Shaping a minibinder against an integrase arm-type DNA-binding domain

A glutamate on the target's last helix stood out in this site, its charge paired with binder arginines and its flank covered by hydrophobic side chains. The target was an integrase arm-type DNA-binding domain-containing protein from Escherichia coli, and its partner was a 91-residue minibinder. Every structure, gain, loss and neutral result described here was estimated by computation, and none was measured.

Target sequence: MSITRRLLTTAAVQKAKPADKDYDLPDGHGLTLSVRTSGKKIWRFRYQRPNSTARTNITLGYYPAVTLAAARTVHDEYLGLLAQGVNPKKLEQEAAEQEKKAIDSLFINV

Starting binder sequence: SNLSEEEREEIRRRIKMYFVAILIFRKYGGNPGKISEEELEEFRRRRERGELSEEEEYQFEALEFLRKNRKEVRTLQTLRVMIRSLNRLLQ

Computed backbone of the complex, before any changes:
């Protein structure tokens, strides 16, 4: 049993229905399931950047490939980064740049 | 650090495999459950015949990893955490 106020259940996530406008279902601490009019369900994390008043968000992935448990795991990792003064979005952007360079070198003719 | 050069080289190889896993993960739309067993079996047969290039060896290992760990590896961020953890061991 969760010991913190986590607002979503697996049933609530599964049964969320699209409406005439996009809407969010919060899980707590800035994690939300965004339910699109199309029926797509997107995990988002909204937070305040370290050493700033500016807020930002990051997409964690799509339900059902990303389960509630998986979204919470990544969310917890990001909360840990923020506690260390690290901006998760910037870290992920830097990782994507590094990956692009590494992948390009793997598929150059050897 | 007390890592041998042999251990460091294995860590570098695994990091490279994880970068290939990221490429494959994106190819399957972020859903490694879509990796077919038939595709893996074809790779496995070619490997046993010595027909895989070095790049294909990485592809096969990454496919096996994603397929085997599909319950745990559901986001690119998980793969990136694994890479960061291994990089810390090298530094």
């Amino acid at each position: 049993m969760s010991i913190t106020r986590r607002l979503l259940t697996t049933a609530a996530v599964q049964k969320a229905k699209p409406a005439d406008k996009d809407y969010d279902l919060p899980d707590g601490h800035g994690l939300t399931l965004s339910v699109r009019t199309s029926g797509k369900k997107i995990w988002r994390f909204r937070y305040q950047r370290p050493n700033s008043t500016a807020r930002t968000n990051i997409t964690l992935g799509y339900y059902p490939a990303v389960t509630l448990a998986a979204a919470r795991t990544v969310h917890d990792e990001y909360l840990g980064l923020l506690a260390q003064g690290v901006n998760p979005k910037k870290l992920e952007q830097e990782a994507a740049e590094q990956e692009k360079k590494a992948i390009d070198s793997l598929f150059i003719n050897v | 650090s007390n890592l041998s050069e042999e251990e460091r080289e294995e860590i570098r190889r695994r990091i490279k495999m994880y970068f290939v896993a990221i490429l494959i993960f994106r190819k399957y739309g972020g859903n490694p459950g879509k990796i077919s067993e038939e595709e893996l079996e074809e790779f496995r047969r070619r490997r046993e015949r010595g027909e895989l290039s070095e790049e294909e060896e990485y592809q096969f290992e990454a496919l096996e990893f994603l397929r085997k760990n599909r319950k745990e590896v559901r986001t690119l961020q998980t793969l990136r955490v694994m890479i960061r953890s291994l990089n810390r061991l090298l530094q």

That glutamate was target Glu99. In the starting model, the binder's first helix laid Phe19 and Ile22 against it, offered it a salt bridge from Arg26, and set Leu23 against target Ile103. The binder's fourth helix supplied Arg80, bridging target Glu92 and Glu99, and Gln77, beside target Val74 and Tyr78. Beyond its last helix, the target ended in a tail carrying hydrophobic Leu106, Phe107, Ile108 and Val110. Each round applied swaps chosen by a script to the running best, initially this starting design.

Round 1 made p.Leu23Asp in the binder's first helix, and the calculation strongly disfavored it. Leucine had rested against target Ile103, whereas the aspartate variant could not be placed reliably on the target. A short, charged side chain was probably a poor partner for isoleucine, which offers nothing to replace the water a carboxylate must shed.

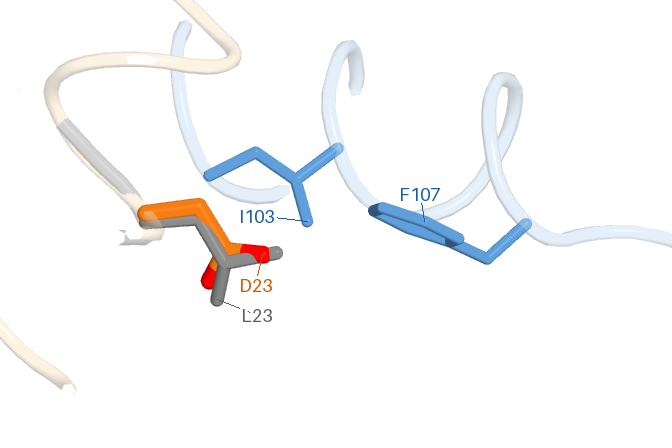
The p.Leu23Asp swap is superimposed beside target Ile103 and Phe107, with the old side chain gray, the new one orange and target residues blue. Only one of the repeated predictions is pictured each time, with dashes for its possible hydrogen bonds; the description keeps to bonds found in a majority of the models.

In round 2, p.Phe19Leu + p.Arg80Gly was predicted to be very harmful. Binder Phe19 had covered target Gln98, Glu99 and Ala102, while Arg80 had paired with target Glu92 and Glu99. No dependable complex emerged afterward. Leucine offers less surface, and glycine removes the charge and loosens helices, so either swap could have contributed.

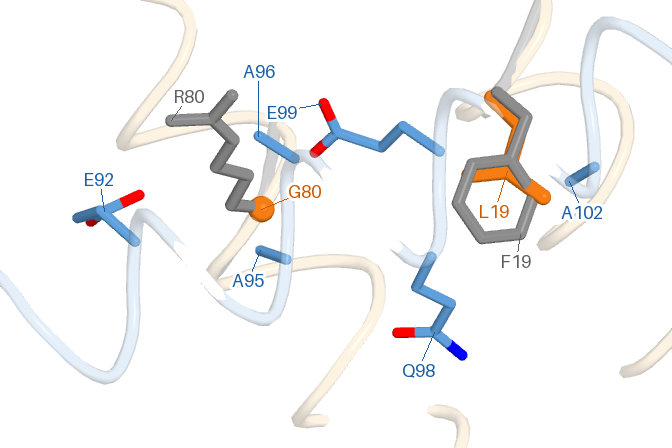
The p.Phe19Leu + p.Arg80Gly swaps are superimposed near target Glu92, Gln98, Glu99 and Ala102.

Round 3 combined p.Tyr28Phe + p.Gln59Glu + p.Arg74Phe, which the calculation favored, making it the running best. In the binder's third helix, Gln59 had only grazed target Phe107. Glu59 lay against target Leu106 and Phe107 and hydrogen-bonded to the backbone of Phe107 and Ile108, as suits a carboxylate facing exposed amides. Binder Phe28, in the first helix, brushed target Ile108, where tyrosine had made no lasting contact. Loop residue Phe74 gave up the arginine's contacts with target Ala65, Thr67 and Ala70. A better hold on the tail may have outweighed that loss, although no swap was tested separately.

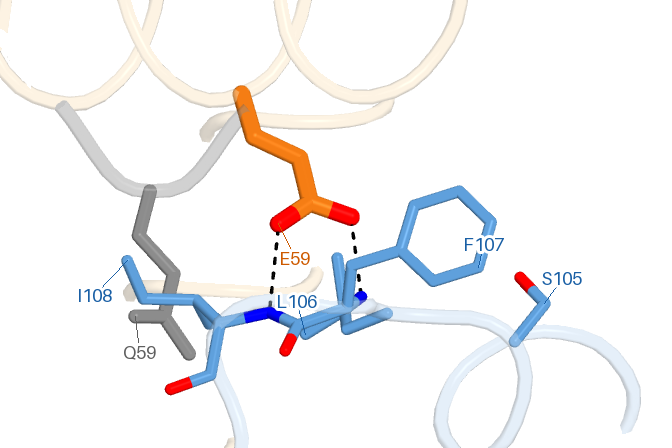
The p.Gln59Glu swap is shown with target Ser105, Leu106, Phe107 and Ile108.

Round 4 brought p.Met82Lys + p.Asn87Glu to the binder's fourth helix. The pair was predicted to be helpful and was carried forward. Neither position held a persistent target contact before or after, so direct contacts did not explain the gain. Nearby, binder Gln77 now reached target Leu60, and binder Arg84 reached target Glu77.

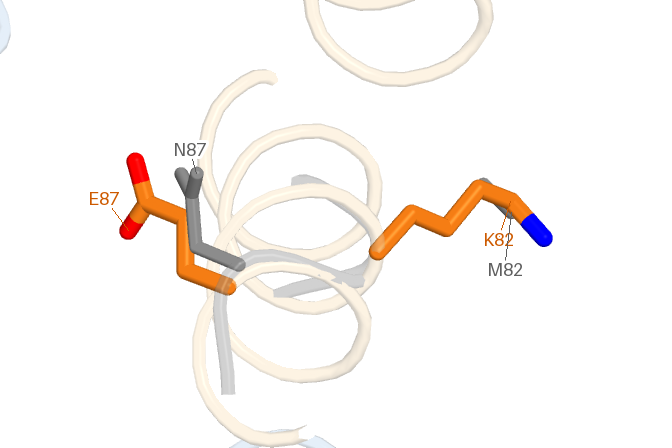
The p.Met82Lys + p.Asn87Glu swaps are shown, with no target residue near enough to draw.

The swaps of round 5, p.Glu55Ile + p.Gln77Leu + p.Arg80Ser, were heavily disfavored by the calculation. Binder Glu55, in the third helix, had leaned on target Phe107, Gln77 had hydrogen-bonded to the backbone of target Thr59, and Arg80 had supplied salt bridges. The variant had no trustworthy placement. Leucine's side chain cannot make that hydrogen bond and serine has neither arginine's reach nor its charge, but the blame could not be divided.

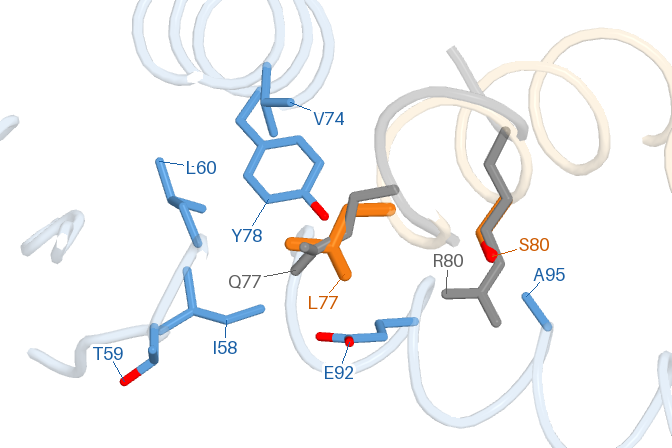
The p.Gln77Leu + p.Arg80Ser swaps appear with target Thr59, Leu60, Val74, Tyr78 and Glu92.

Round 6 tried p.Val81Arg in the binder's fourth helix, with a strongly harmful predicted effect. Valine had fitted against target Val74 and Glu77, and with arginine the binding arrangement became uncertain. Although the nearby glutamate might seem to invite a positive charge, the space probably suited only a compact side chain.

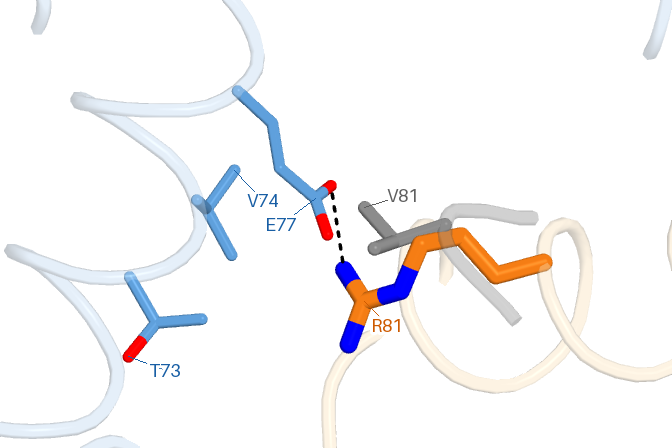
The p.Val81Arg swap is shown beside target Thr73, Val74 and Glu77.

In round 7, the calculation sharply disfavored p.Leu23Gln. Glutamine kept the leucine's contacts with target Glu99, Ala102, Ile103 and Leu106, and even added a hydrogen bond to the backbone of Ile103. The contacts alone therefore hid the cost. As with aspartate, the likely trouble was a polar group enclosed in a largely hydrophobic patch.

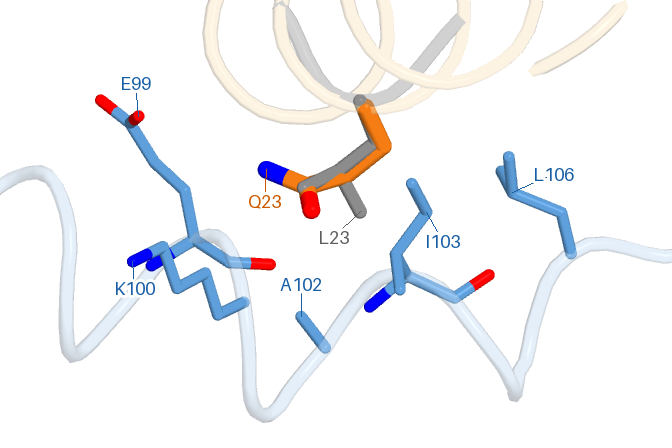
The p.Leu23Gln swap appears among target Glu99, Ala102, Ile103 and Leu106.

Round 8 made p.Arg80Ala alone, and it was predicted to be very harmful. Alanine could not reproduce the salt bridges to target Glu92 and Glu99, and no convincing complex was found. Because alanine suits helices well, the result pointed to the long, positive side chain itself. Its removal could also have been enough to explain rounds 2 and 5.

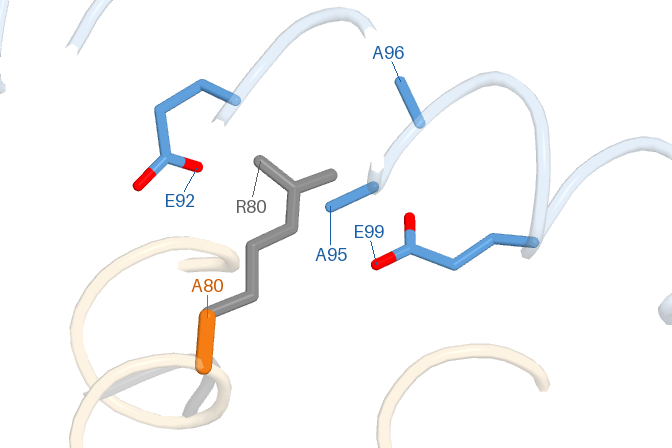
The p.Arg80Ala swap is superimposed beside target Glu92, Ala95, Ala96 and Glu99.

Round 9 altered the binder's first helix with p.Ala21Asp + p.Leu23Arg + p.Lys27Gln and was strongly disfavored by the calculation. The binder settled differently, with Arg23 against target Ile103 and Phe107. Gln27 lost the lysine's contact with target Leu106 and its hydrogen bond to the backbone of Ile108, while binder position 21 made no lasting contact in either form. Charge at position 23 was again a plausible cause, though not an isolated one.

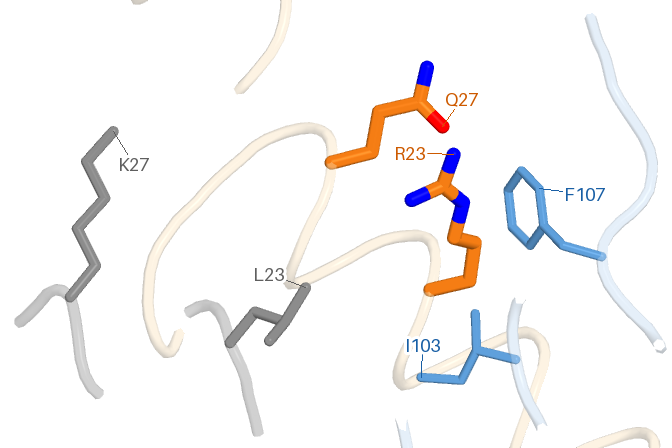
The p.Leu23Arg + p.Lys27Gln swaps are overlaid with target Ile103 and Phe107.

For round 10, p.Arg26Glu + p.Lys27Met was predicted to do considerable harm. The binder shifted, and neither new residue engaged the target steadily. Binder Arg26 had formed a salt bridge with target Glu99, which a glutamate would be expected to repel. Methionine also lacked the amino group with which Lys27 could bond to the tail's backbone.

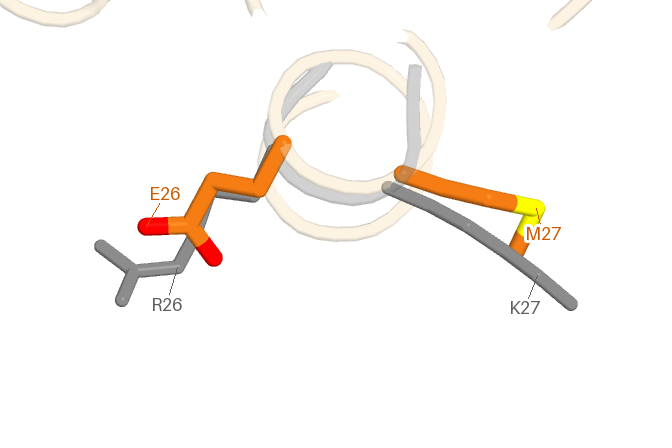
The p.Arg26Glu + p.Lys27Met swaps are overlaid, with no target residue near enough to draw.

Round 11 placed p.Val73Lys in the loop before the binder's fourth helix. It was predicted to be harmless but no real improvement, and was not kept. Valine had touched target Ala65 and Ala70, while lysine retained only Ala65. This loop position presumably left room for the charge to remain in water.

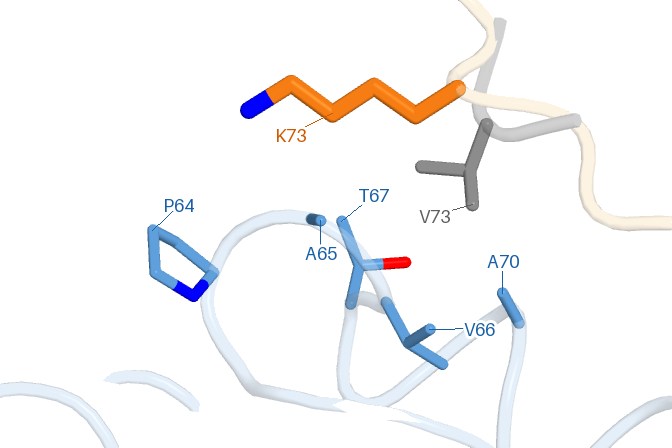
The p.Val73Lys swap is shown with target Ala65, Val66, Thr67 and Ala70.

In round 12, p.Pro32Tyr + p.Gln77Pro was disfavored by the calculation. Binder loop position 32 had no stable target contact with either residue. Pro77 still met target Val74 but lost the glutamine's contact with Leu60 and its bond to the Thr59 backbone. Those losses offered a likely explanation, although removing one proline and adding another could also have disturbed the binder's fold.

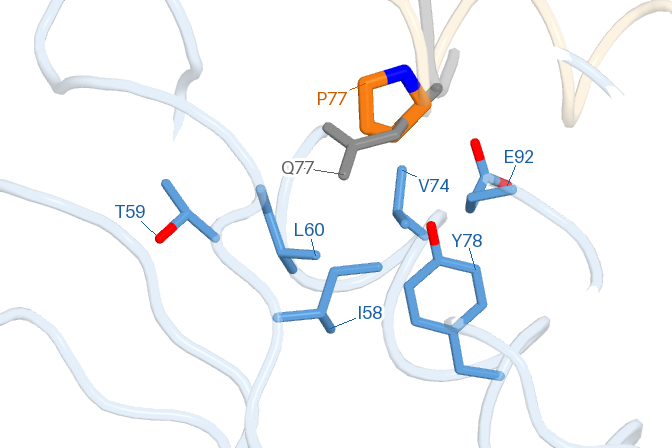
The p.Gln77Pro swap appears with target Thr59, Leu60, Val74 and Tyr78.

Round 13 introduced p.Phe19Trp + p.Gln77Tyr, and the predicted harm was large. Binder Phe19 had lain along the target's last helix, and Gln77 had fitted beside target Thr59, Leu60 and Val74. With both enlarged, the model gave no reliable placement. Crowding was a reasonable inference, but it could have arisen at either site.

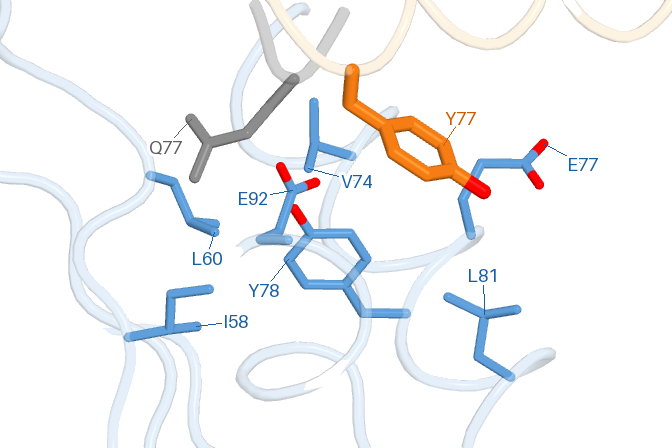
The p.Gln77Tyr swap is shown among target Ile58, Leu60, Val74, Glu77 and Tyr78.

Round 14 made p.Glu39Leu in the binder's second helix. The calculation favored it, and it joined the running best. Neither side chain contacted the target steadily, so the effect seemed indirect. Elsewhere, binder Ile24, Arg26 and Lys27 gained contacts with target Ile108, Ile103 and Val110, respectively, while Lys27 lost its backbone hydrogen bond and Arg26 no longer sat near the like charge of target Lys100. Leucine may have adjusted how the binder's helices fitted together.

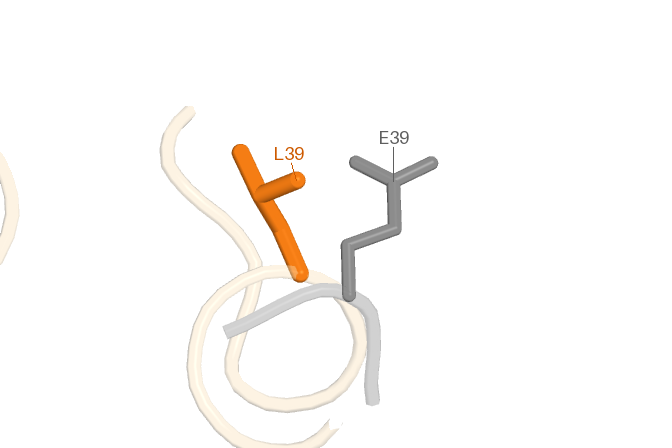
The p.Glu39Leu swap is shown, with no target residue near enough to draw.

In round 15, p.Leu63Phe in the binder's third helix was predicted to be harmful. Leucine had nestled against target Ile108, and phenylalanine failed to maintain that contact. Both are hydrophobic, so shape was the probable difference: a rigid, flat ring need not fit where a branched chain does.

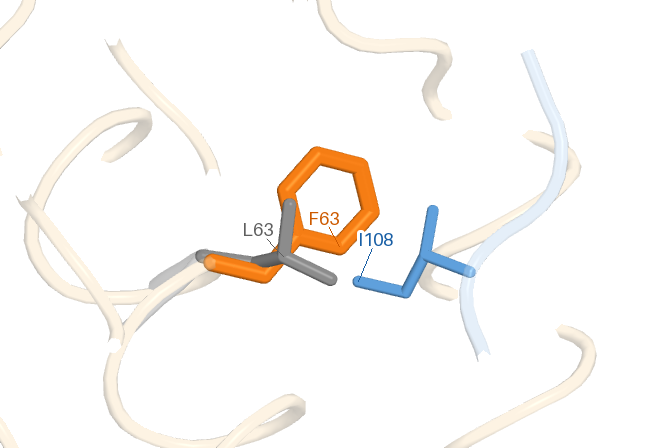
The p.Leu63Phe swap is shown beside target Ile108.

Round 16 tested p.Arg26Leu, which the calculation disfavored. Leucine preserved the contact with target Ile103 but lost both the packing and the salt bridge at target Glu99. Arginine had apparently done two jobs, using its hydrocarbon stem and its charged tip, and leucine could replace only part of the first.

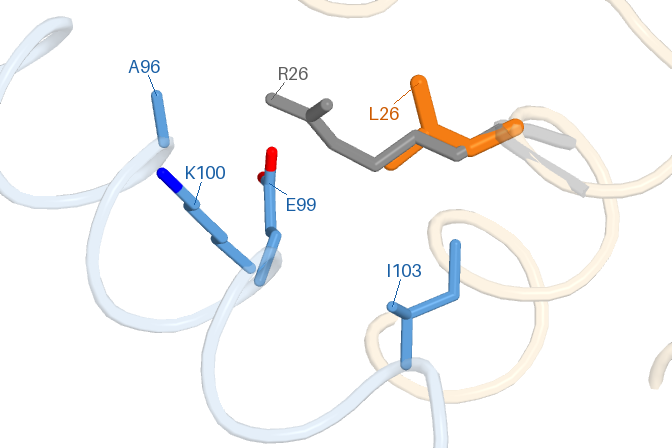
The p.Arg26Leu swap appears with target Ala96, Glu99, Lys100 and Ile103.

The swap in round 17, p.Glu59Met, was predicted to be harmful. Methionine touched target Leu106 and Val110 but gave up the glutamate's packing against Phe107 and its hydrogen bonds to the backbone of Phe107 and Ile108. This suggested that even a hydrophobic tail benefited from a polar partner for its main chain, and it supported a role for binder Glu59 in round 3.

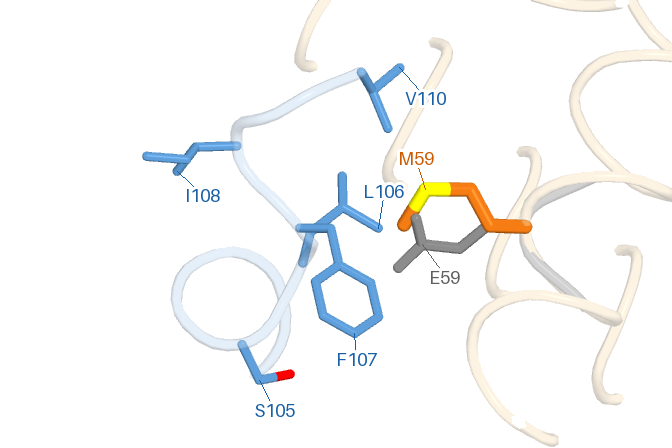
The p.Glu59Met swap is shown with target Leu106, Phe107, Ile108 and Val110.

Round 18 paired p.Arg26Asp + p.Glu55Pro and was heavily disfavored by the calculation. Binder Arg26 had engaged target Glu99 and Ile103, and Glu55 had rested on target Phe107, but the variant found no well-defined position. Aspartate probably repelled Glu99, while proline may have distorted the binder's third helix.

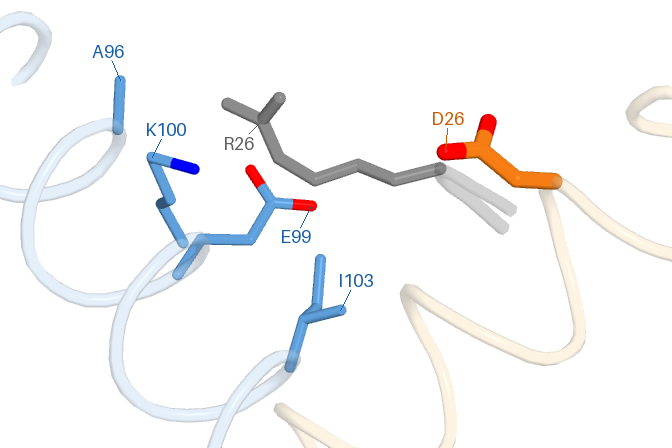
The p.Arg26Asp swap appears beside target Ala96, Glu99, Lys100 and Ile103.

In round 19, p.Phe19Lys + p.Leu23Arg + p.Gln77Pro was predicted to be very harmful. Binder Lys19 lost the ring's contacts, Arg23 kept target Ala102 and Leu106 but not Glu99 or Ile103, and Pro77 retained only target Val74, without the hydrogen bonds to Thr59 and Tyr78. The combination seemed to erode both the hydrophobic face of the first helix and the polar attachment of the fourth.

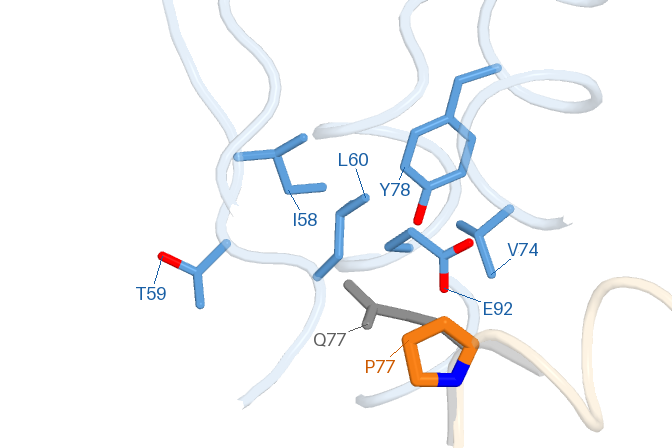
The p.Gln77Pro swap is shown among target Thr59, Leu60, Val74 and Tyr78.

The best design overall was the one from round 14, which the calculation favored over the start by a wide margin. It carried p.Tyr28Phe + p.Glu39Leu + p.Gln59Glu + p.Arg74Phe + p.Met82Lys + p.Asn87Glu.

Final binder sequence: SNLSEEEREEIRRRIKMYFVAILIFRKFGGNPGKISEELLEEFRRRRERGELSEEEEYEFEALEFLRKNRKEVFTLQTLRVKIRSLERLLQ

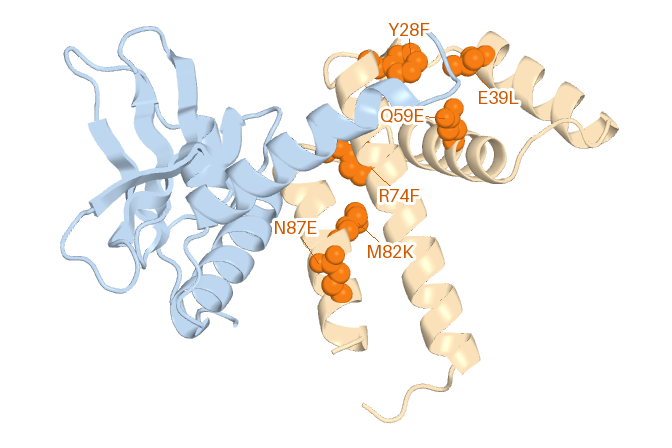
The whole final complex is shown with the target pale blue, the binder pale orange and side chains that differ from the start as orange spheres.

Taken together, the predictions favored a binder that met the target's last helix with both hydrophobic surface and positive charge. Single swaps supported binder Leu23 against target Ile103 and Leu106, Arg80 between target Glu92 and Glu99, and Arg26 beside target Glu99. They also supported compact Val81 against target Val74 and, along the tail, Glu59 for the backbone and Leu63 for target Ile108. The binder's aromatic Phe19 and hydrogen-bonding Gln77 looked worth keeping, although they were changed only alongside other residues.

The predictions disfavored polar or charged residues at binder position 23, loss of the arginine at 26 or 80, methionine at 59, and the bulkier replacements tried at 63 and 81. They left more freedom at loop position 73, and they favored some changes away from the interface, at position 39 and at 82 and 87 together, that left the central contacts in place.